The target is a bacterial alpha/beta hydrolase family protein.

Target sequence, possibly a single domain: MWLAGFSFGSYISIAHARQLDAAALISVAPPVGRWPFDALALPGCPWLVVQGENDEVVDPQAVFDFVERLESKPVLIRMPDTGHFFHRRLMDLRGAVRHAIRGWLPPPREVT

Starting nanobody, numbered sequentially rather than by an antibody scheme: QVQLQESGGGLVQAGGSLRLSCAASGRTISDYVVGWFRQAPGKEREFVATISSNGRSTYYTDSVKGRFTISRDNAKNTVYLQMNSLKPDDTAVYYCAAIRLGLSEDGDFNIDKYWGQGTQVTVSS

Folding the sequences together gives this model.
């Protein structure tokens, strides 16, 4: 079972990934500086984080610093010229995620 | 398909108030994150406010914080922007946007994102 979360929903999916025995986790625009992500149990599965560099809601540097502090780091995709709602970057987001997870098997089923 | 339609714009004197609505049709947006954006003539579209799907988390750009309130009524499939203490600098076309991550049963990752058509807000001095 794979988990995915966007923005505020990413906190919940990260918090439950280990409990649900998730096979993979995708977190898009996690609000690290706004919620206590450092208190969360780390996922025990392949983990992708995607963050726009011009995000108006989530401080991108807080996300990058959070990922850097982790002992077992997720794959981090930084998207230049990209805001919180991925305006004019939706195809880029979709393509980047699909490419990054292509080697993770089997293909995920949504739990939301 | 989701269609978003903004309403409630108009001409108002500085210091006044307007309430914008973003009504969704075609499907419920209760699991979507919704945001308001605005675009003044000759400027880029800028972020104004956003609200989580359950309505419990909100965020505002600094220039509107304390004056604008975003809210949602999922039973009516509608998101609102209450704009108080309006200033001429708030003059713009206001757009709502709704976004959700989707993961199909076939394992296909996609993002559902929709924009409204916009509603004009004009604040006169």
């Amino acid at each position: 079972m794979w988990l995915a979360g966007f923005s505020f929903g990413s906190y919940i999916s990260i918090a439950h990934a280990r409990q649900l025995d998730a096979a993979a986790l995708i977190s898009v625009a996690p609000p690290v500086g706004r919620w206590p992500f450092d208190a969360l149990a780390l996922p025990g599965c392949p983990w992708l984080v995607v963050q726009g560099e011009n995000d108006e809601v989530v401080d991108p540097q807080a996300v990058f610093d959070f990922v850097e502090r982790l002992e077992s780091k997720p794959v981090l995709i930084r998207m230049p010229d990209t805001g919180h709602f991925f305006h004019r970057r939706l195809m880029d987001l979709r393509g980047a995620v699909r490419h990054a997870i292509r080697g993770w098997l089997p293909p995920p089923r949504e739990v939301t | 398909q989701v269609q978003l339609q903004e309403s409630g714009g108009g001409l108002v004197q500085a210091g006044g108030s307007l309430r914008l609505s973003c009504a969704a049709s075609g499907r419920t947006i209760s699991d979507y994150v919704v945001g308001w954006f605005r675009q003044a003539p000759g400027k880029e579209r800028e972020f104004v406010a956003t609200i989580s799907s359950n309505g419990r988390s909100t965020y505002y750009t600094d220039s509107v914080k304390g004056r604008f309130t975003i809210s949602r009524d999922n039973a009516k499939n509608t998101v609102y922007l209450q704009m108080n203490s309006l200033k001429p600098d708030d003059t713009a076309v206001y757009y709502c946007a709704a976004i959700r991550l989707g993961l199909s049963e076939d394992g296909d990752f996609n993002i559902d994102k929709y924009w409204g058509q916009g509603t004009q807000v004009t604040v006169s001095s």

All structures and binding outcomes described here are computational predictions, not measurements.

The Ile99→Asp/Leu101→Val/Ser104→Ile variant is expected to be a much weaker binder than the starting design, which remains the template (the best design so far). In the template's CDR3, Ile99 lies against target Phe6 and Phe85, and Leu101 against target Gly5, Phe6 and Val28, while Ser104 has no stable partner. The variant cannot be placed reliably on the target. A charge beside aromatic rings and a shorter side chain at 101 could both be costly, but their effects are not separated.

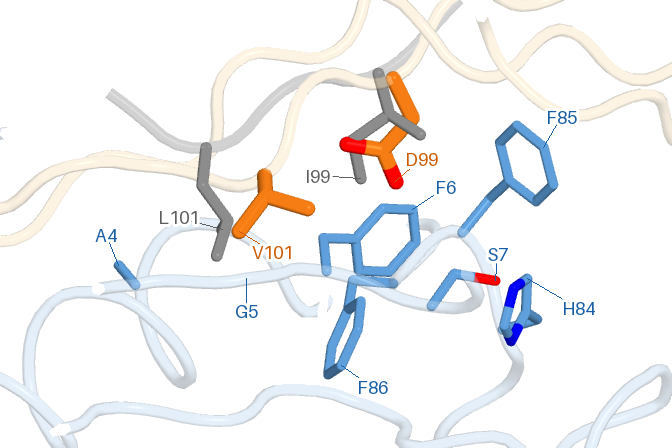
Leu101→Val and Ile99→Asp, overlaid on the template's pose near target Gly5, Phe6 and Phe85, with old side chains gray, new ones orange and target residues blue. Only one of the repeated predictions is pictured each time, with dashes for its possible hydrogen bonds; the text goes by what most predictions agree on, which may be fewer bonds.

With Lys113→Gln in CDR3, the nanobody is expected to bind more weakly. Lys113 hydrogen-bonds to the backbone of target Phe85 and rests against Phe85 and Leu90. In the variant the pose shifts, and Gln113 instead touches target Phe6 and bonds to its backbone. Losing the hold near Phe85 may explain the result in this template.

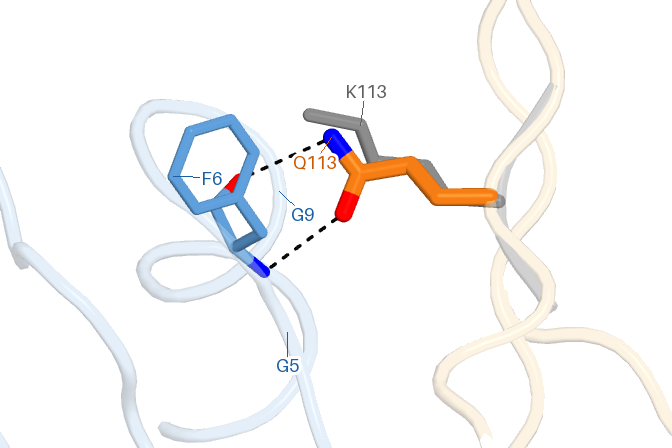
Lys113→Gln near target Gly5, Phe6 and Gly9, with the template overlaid on the variant's pose.

Val34→Ala/Ser104→Ile is predicted to give a far weaker binder. Val34 in CDR1 only grazes target Phe85, and Ser104 has no lasting contact, yet no dependable pose emerges. The contacts do not explain this, although Val34 may help support the nanobody's own fold.

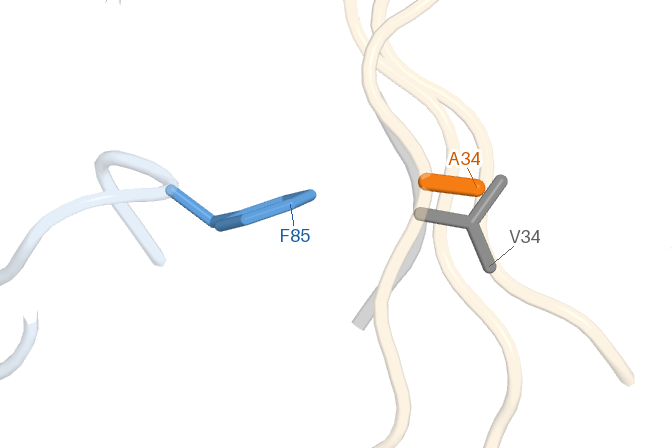
Val34→Ala beside target Phe85.

For Thr50→Arg/Asp106→His, the expectation is much weaker binding. Thr50 in CDR2 sits against target Val57 and Phe85, whereas Asp106 in CDR3 just brushes target Pro107. The variant's placement is uncertain. A long, charged arginine may fit poorly in the nonpolar space around threonine, though the swap at 106 could also contribute.

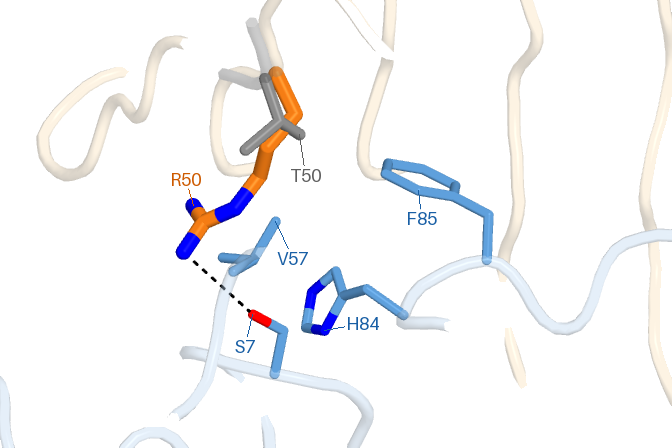
Thr50→Arg near target Val57 and Phe85.

The CDR3 pair Phe109→Leu/Ile111→Leu is expected to make a weaker binder. Phe109 contacts target Ile26 and Val97 and forms a backbone hydrogen bond with Arg98, of which Leu109 keeps only Ile26. Leu111 retains isoleucine's contacts with target Leu90 and Leu93 and adds Phe6 and Phe86, while binder Ser57 leaves target Phe8. The additions apparently do not offset the losses.

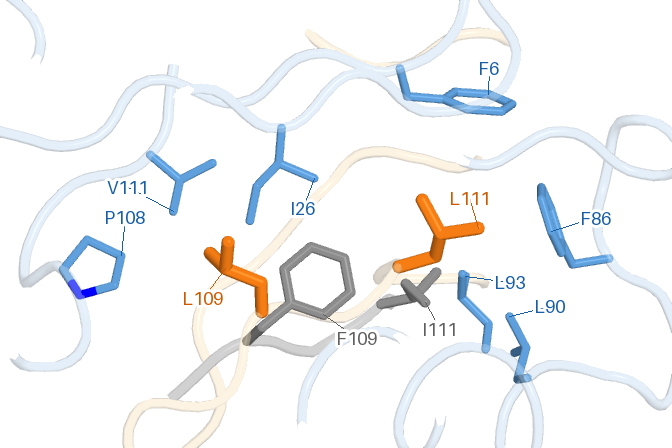
Phe109→Leu and Ile111→Leu among target Phe6, Ile26, Phe86, Leu90 and Leu93.

Val33→Trp/Val34→Phe/Ile99→Leu yields what is expected to be a much weaker binder. In the template, Val33 of CDR1 meets target Phe6, Val34 lies at the edge of Phe85, and Ile99 touches both rings. The variant has no trustworthy pose. Adjacent aromatic replacements may crowd CDR1, but this variant alone cannot identify the cause.

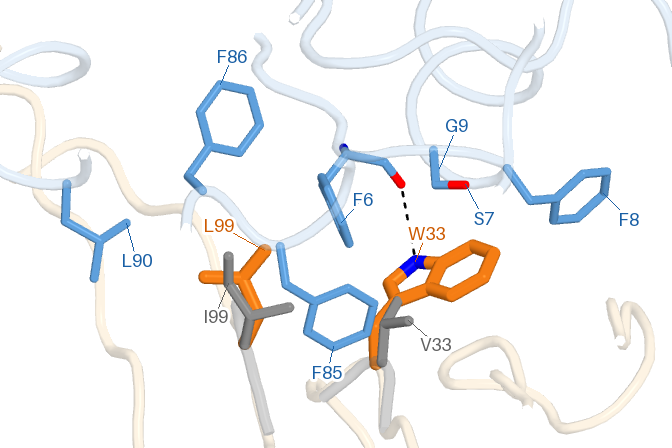
Val33→Trp and Ile99→Leu near target Phe6, Phe8 and Phe85.

The variant Ile99→Phe/Asn110→Gly/Lys113→Met is expected to bind far more weakly. Phe99 keeps target Phe6 and Phe85 and also reaches Phe86, while Gly110 gives up asparagine's marginal contact with target Arg94. Met113 still lies against target Phe85 and Leu90, but its side chain cannot donate lysine's hydrogen bond. Binder Ala97 also loses Phe85. The missing bond and added backbone flexibility from glycine are plausible costs.

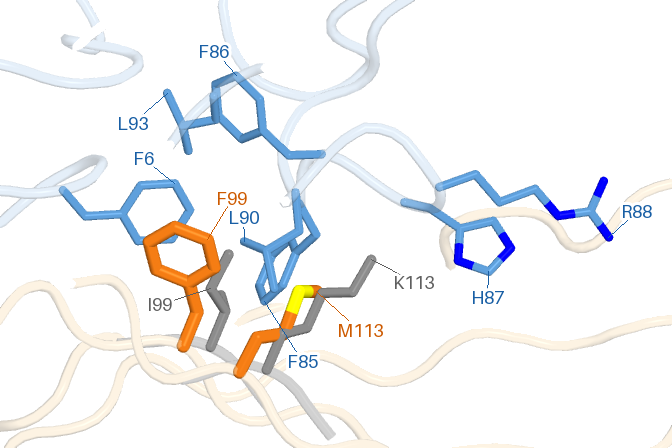
Ile99→Phe and Lys113→Met near target Phe6, Phe85, Phe86 and Leu90.

Thr50→Tyr alone is expected to produce a much weaker binder. Threonine's contacts with target Val57 and Phe85 give way to a complex that cannot be modelled with confidence. Together with the arginine variant, this suggests that position 50 has little room for a large side chain.

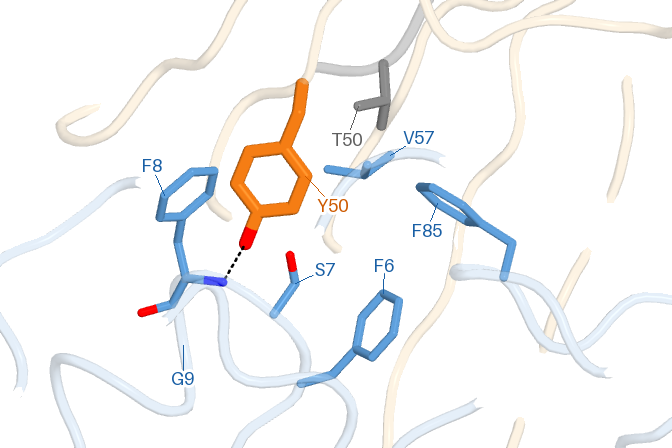
Thr50→Tyr near target Phe8, Val57 and Phe85.

Ile99→Leu alone is expected to give a stronger binder, and this variant becomes the template. Leucine contacts the same target rings, Phe6 and Phe85, and binder Thr50 now reaches target Phe8. Moving the branch point away from the backbone may improve the fit without changing size or hydrophobicity. The result also points to the CDR1 swaps as the likely problem in the earlier variant containing Leu99.

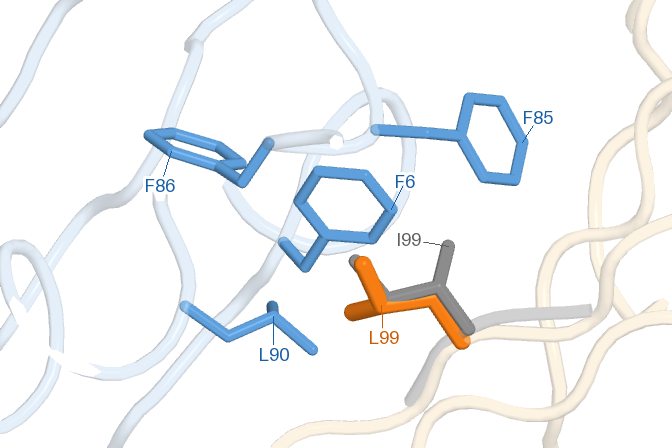
Ile99→Leu beside target Phe6, Phe85 and Phe86.

Arg56→Gly/Leu99→Ile/Ile111→Leu is expected to be a far weaker binder than the new template. Arg56 in CDR2 has no persistent contact, Leu99 sits against target Phe6 and Phe85, and Ile111 now touches target Leu90, Leu93 and Arg94. No reliable pose is found. Undoing Leu99 probably costs something, but the starting design has a defined pose with Ile99, so the other swaps likely matter too.

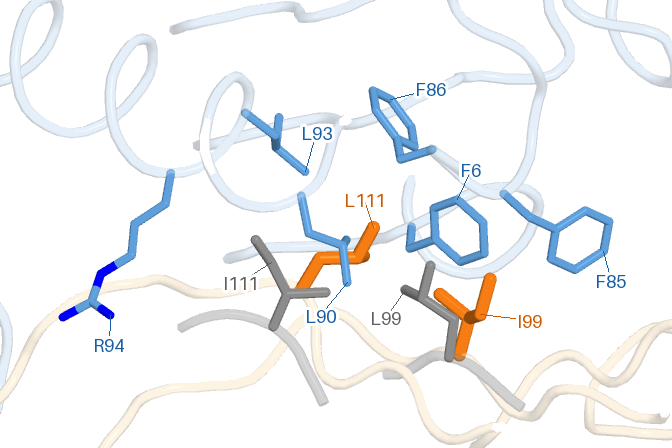
Ile111→Leu and Leu99→Ile near target Phe6, Phe85, Leu90, Leu93 and Arg94.

With Tyr59→Phe/Leu99→Pro/Leu103→Asp, a much weaker binder is expected. Tyr59 in CDR2 contacts target Arg34 and Val57, Leu99 contacts Phe6 and Phe85, and Leu103 in CDR3 covers target Trp2, Leu3, Ala4 and Ile26. The variant's position on the target is unresolved. Proline could distort CDR3, and aspartate would bring charge to a hydrophobic patch. The cost of removing the tyrosine hydroxyl is unknown.

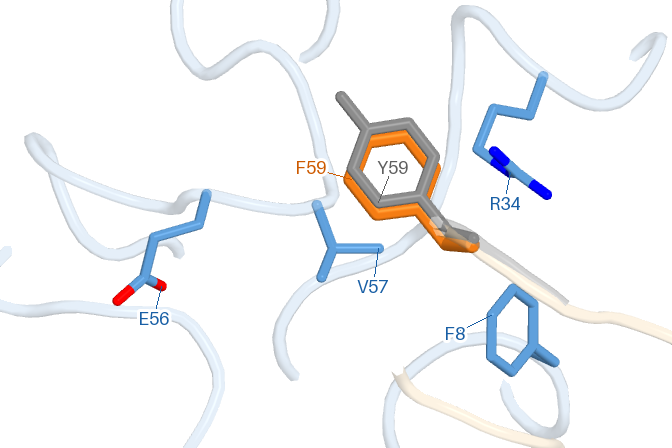
Tyr59→Phe, overlaid on the template's pose near target Arg34, Glu56 and Val57.

Val33→Ile is expected to make the nanobody a weaker binder. Ile33 keeps the contacts that valine has in this template, target Phe6 and Phe85, and adds Ser7, but binder Leu101 loses target Gly5. The extra methylene may nudge the neighbouring CDR3 out of place, consistent with the tryptophan variant at this position.

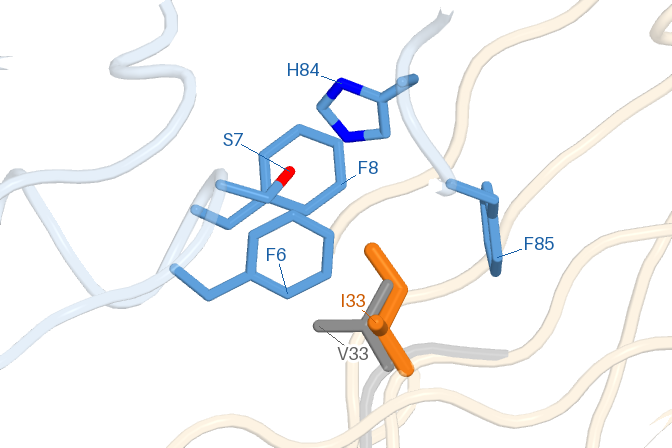
Val33→Ile near target Phe6, Ser7 and Phe85.

On the Leu99 template, Phe109→Leu/Ile111→Leu is again expected to bind more weakly. Leu109 holds only target Val97, losing phenylalanine's contacts with Ile26 and Arg94 and the backbone bond with Arg98. Leu111 keeps target Leu90 and Leu93 but not Arg94. The larger ring at 109 seems better able to span the target's strand and helix, although neither swap is tested alone.

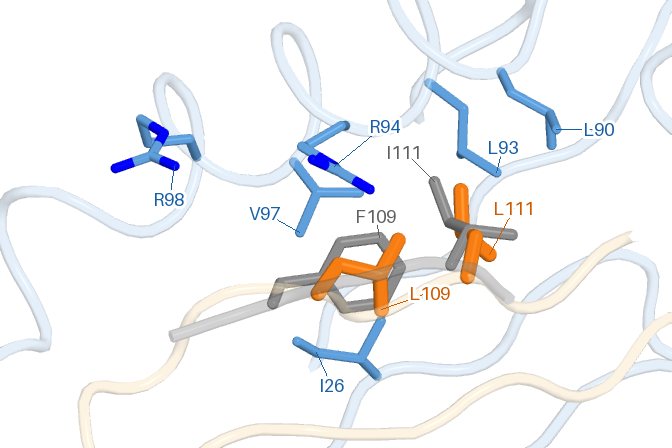
Phe109→Leu and Ile111→Leu near target Ile26, Leu90, Leu93, Arg94, Val97 and Arg98.

The expected result of Val34→Ala/Lys113→Asp is a much weaker binder. Ala34, like valine, scarcely reaches target Phe85. Asp113 keeps target Leu90 but loses both the packing and the hydrogen bond with Phe85, and binder Thr58 loses its backbone bond with target Arg34. A short carboxylate is a poor substitute for a long hydrogen-bond donor, which may account for part of the decline.

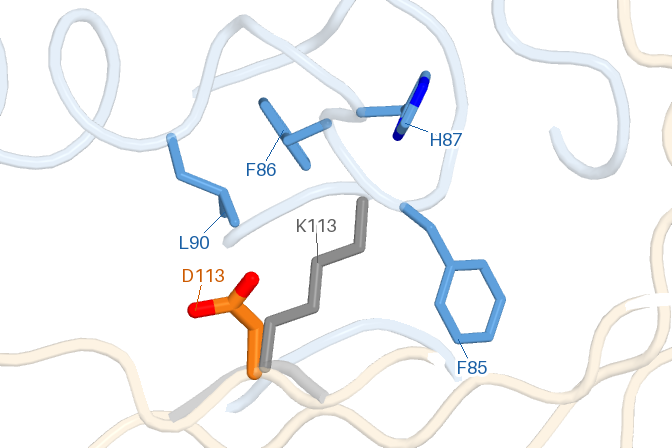
Lys113→Asp near target Phe85, His87 and Leu90.

Ile111→Trp is expected to be a far weaker binder. Tryptophan keeps target Leu90 and Leu93, drops Arg94 and reaches Phe6 and Phe86, and the pose shifts. Binder Asp108 gains a salt bridge with target Arg94, and Phe109 reaches target Val28, but binder Thr50, Ser52 and Ser57 all lose target Phe8. The bulky indole appears to gain local contact at the price of pulling CDR2 away.

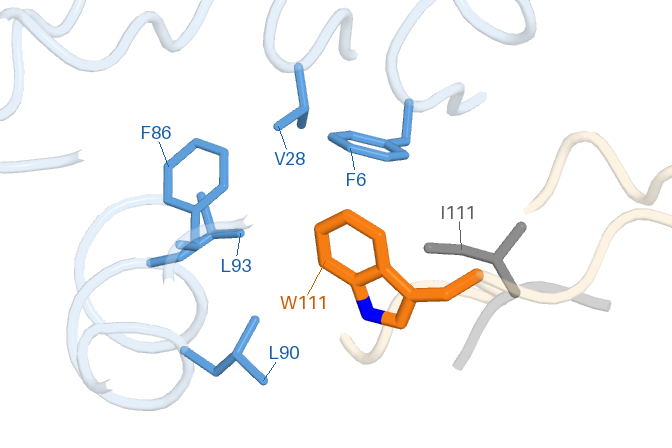
Ile111→Trp near target Phe6, Phe86, Leu90 and Leu93, with the template overlaid on the variant's pose.

For Leu103→Ile/Glu105→Asp, the prediction is a stronger binder, and both swaps pass into the template. Ile103 covers the same target residues as leucine: Trp2, Leu3, Ala4 and Ile26. Whereas Glu105 in CDR3 has no stable partner, Asp105 touches target Met1 and hydrogen-bonds with Trp2 through both backbone and side chain. Binder Thr50 loses target Phe8, and Ile111 loses Leu90. Anchoring the target's N-terminal segment plausibly outweighs these losses, though either swap could be responsible.

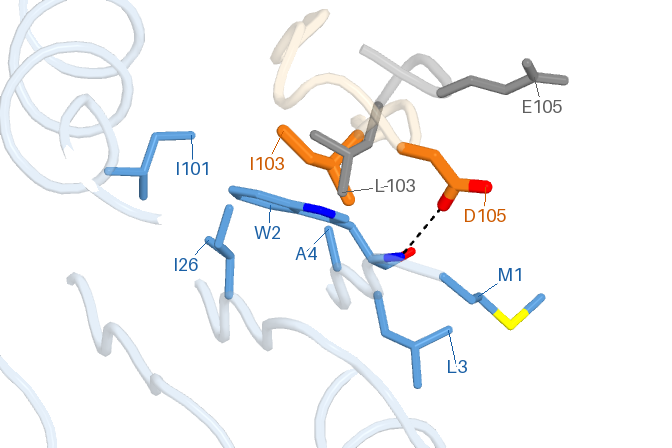
Leu103→Ile and Glu105→Asp beside target Met1, Trp2, Leu3, Ala4 and Ile26.

Val33→Asp/Ile111→Val/Lys113→Gln is expected to be a stronger binder and becomes the template. Asp33 keeps target Phe6 but not Phe85. Val111 trades target Leu93 for Leu90, keeps Arg94 and adds a backbone hydrogen bond with it. Gln113 retains target Leu90 and the bond to the Phe85 backbone, though no longer the packing with Phe85. Binder Arg56 gains target Phe8, and Asn110 bonds to target Arg98, while Phe109 loses Ile26. A smaller residue at 111 may let CDR3 settle closer to the helix, but no swap is isolated. Since Gln113 alone is predicted to weaken the starting design, its effect evidently depends on context.

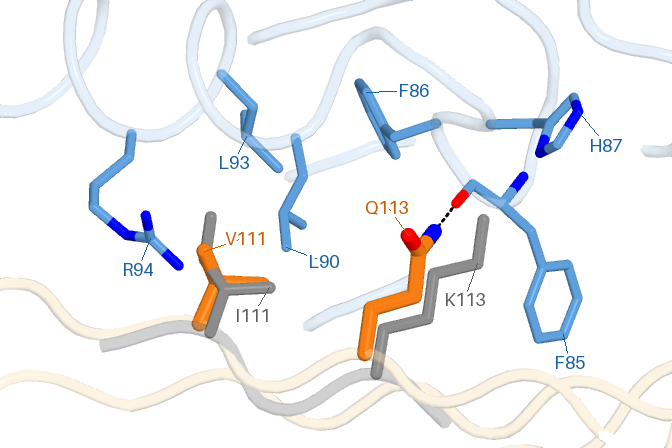
Lys113→Gln and Ile111→Val near target Phe85, Leu90, Leu93 and Arg94.

The best design overall carries Val33→Asp/Ile99→Leu/Leu103→Ile/Glu105→Asp/Ile111→Val/Lys113→Gln. It is expected to be a much stronger binder than the starting nanobody, and its interface is modelled with confidence.

Final sequence: QVQLQESGGGLVQAGGSLRLSCAASGRTISDYDVGWFRQAPGKEREFVATISSNGRSTYYTDSVKGRFTISRDNAKNTVYLQMNSLKPDDTAVYYCAALRLGISDDGDFNVDQYWGQGTQVTVSS

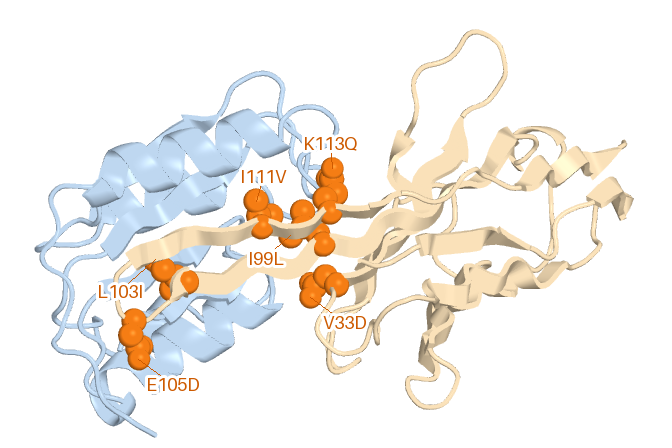
The whole final complex, with the target pale blue, the binder pale orange and side chains that differ from the start as orange spheres.

The predictions favor a binder that covers this target's hydrophobic surface with closely fitting side chains. Leucine at binder position 99 suits target Phe6 and Phe85. Leu101 and Ile103 follow the target's N-terminal segment from Trp2 to Phe6 and reach Val28 and Ile26. Along the target helix, the favored combination is an aromatic residue at 109, against Arg94 and Val97, and a compact aliphatic one at 111, against Leu90 and Arg94. CDR2 does best with a small residue at 50 and with its contact to target Phe8 intact, while framework Phe37, Phe47 and Trp115 cover target Phe85, Val57 and His87, respectively.

Hydrogen bonds complete the modelled interface: binder Thr58 with target Arg34, Asp105 with Trp2, Val111 with Arg94, and Phe109 and Asn110 with Arg98. Binder Asp106 adds a salt bridge with target Arg109. Position 113 appears to need a donor, lysine or glutamine, positioned to reach the Phe85 backbone.

The predictions disfavor extra bulk at 33, 50 and 111, even where it adds contacts. Aspartate at 99, 103 or 113, proline at 99, leucine at 109 and replacements of Val34 also appear only in variants expected to bind more weakly, but always alongside other swaps, so these cautions are less certain.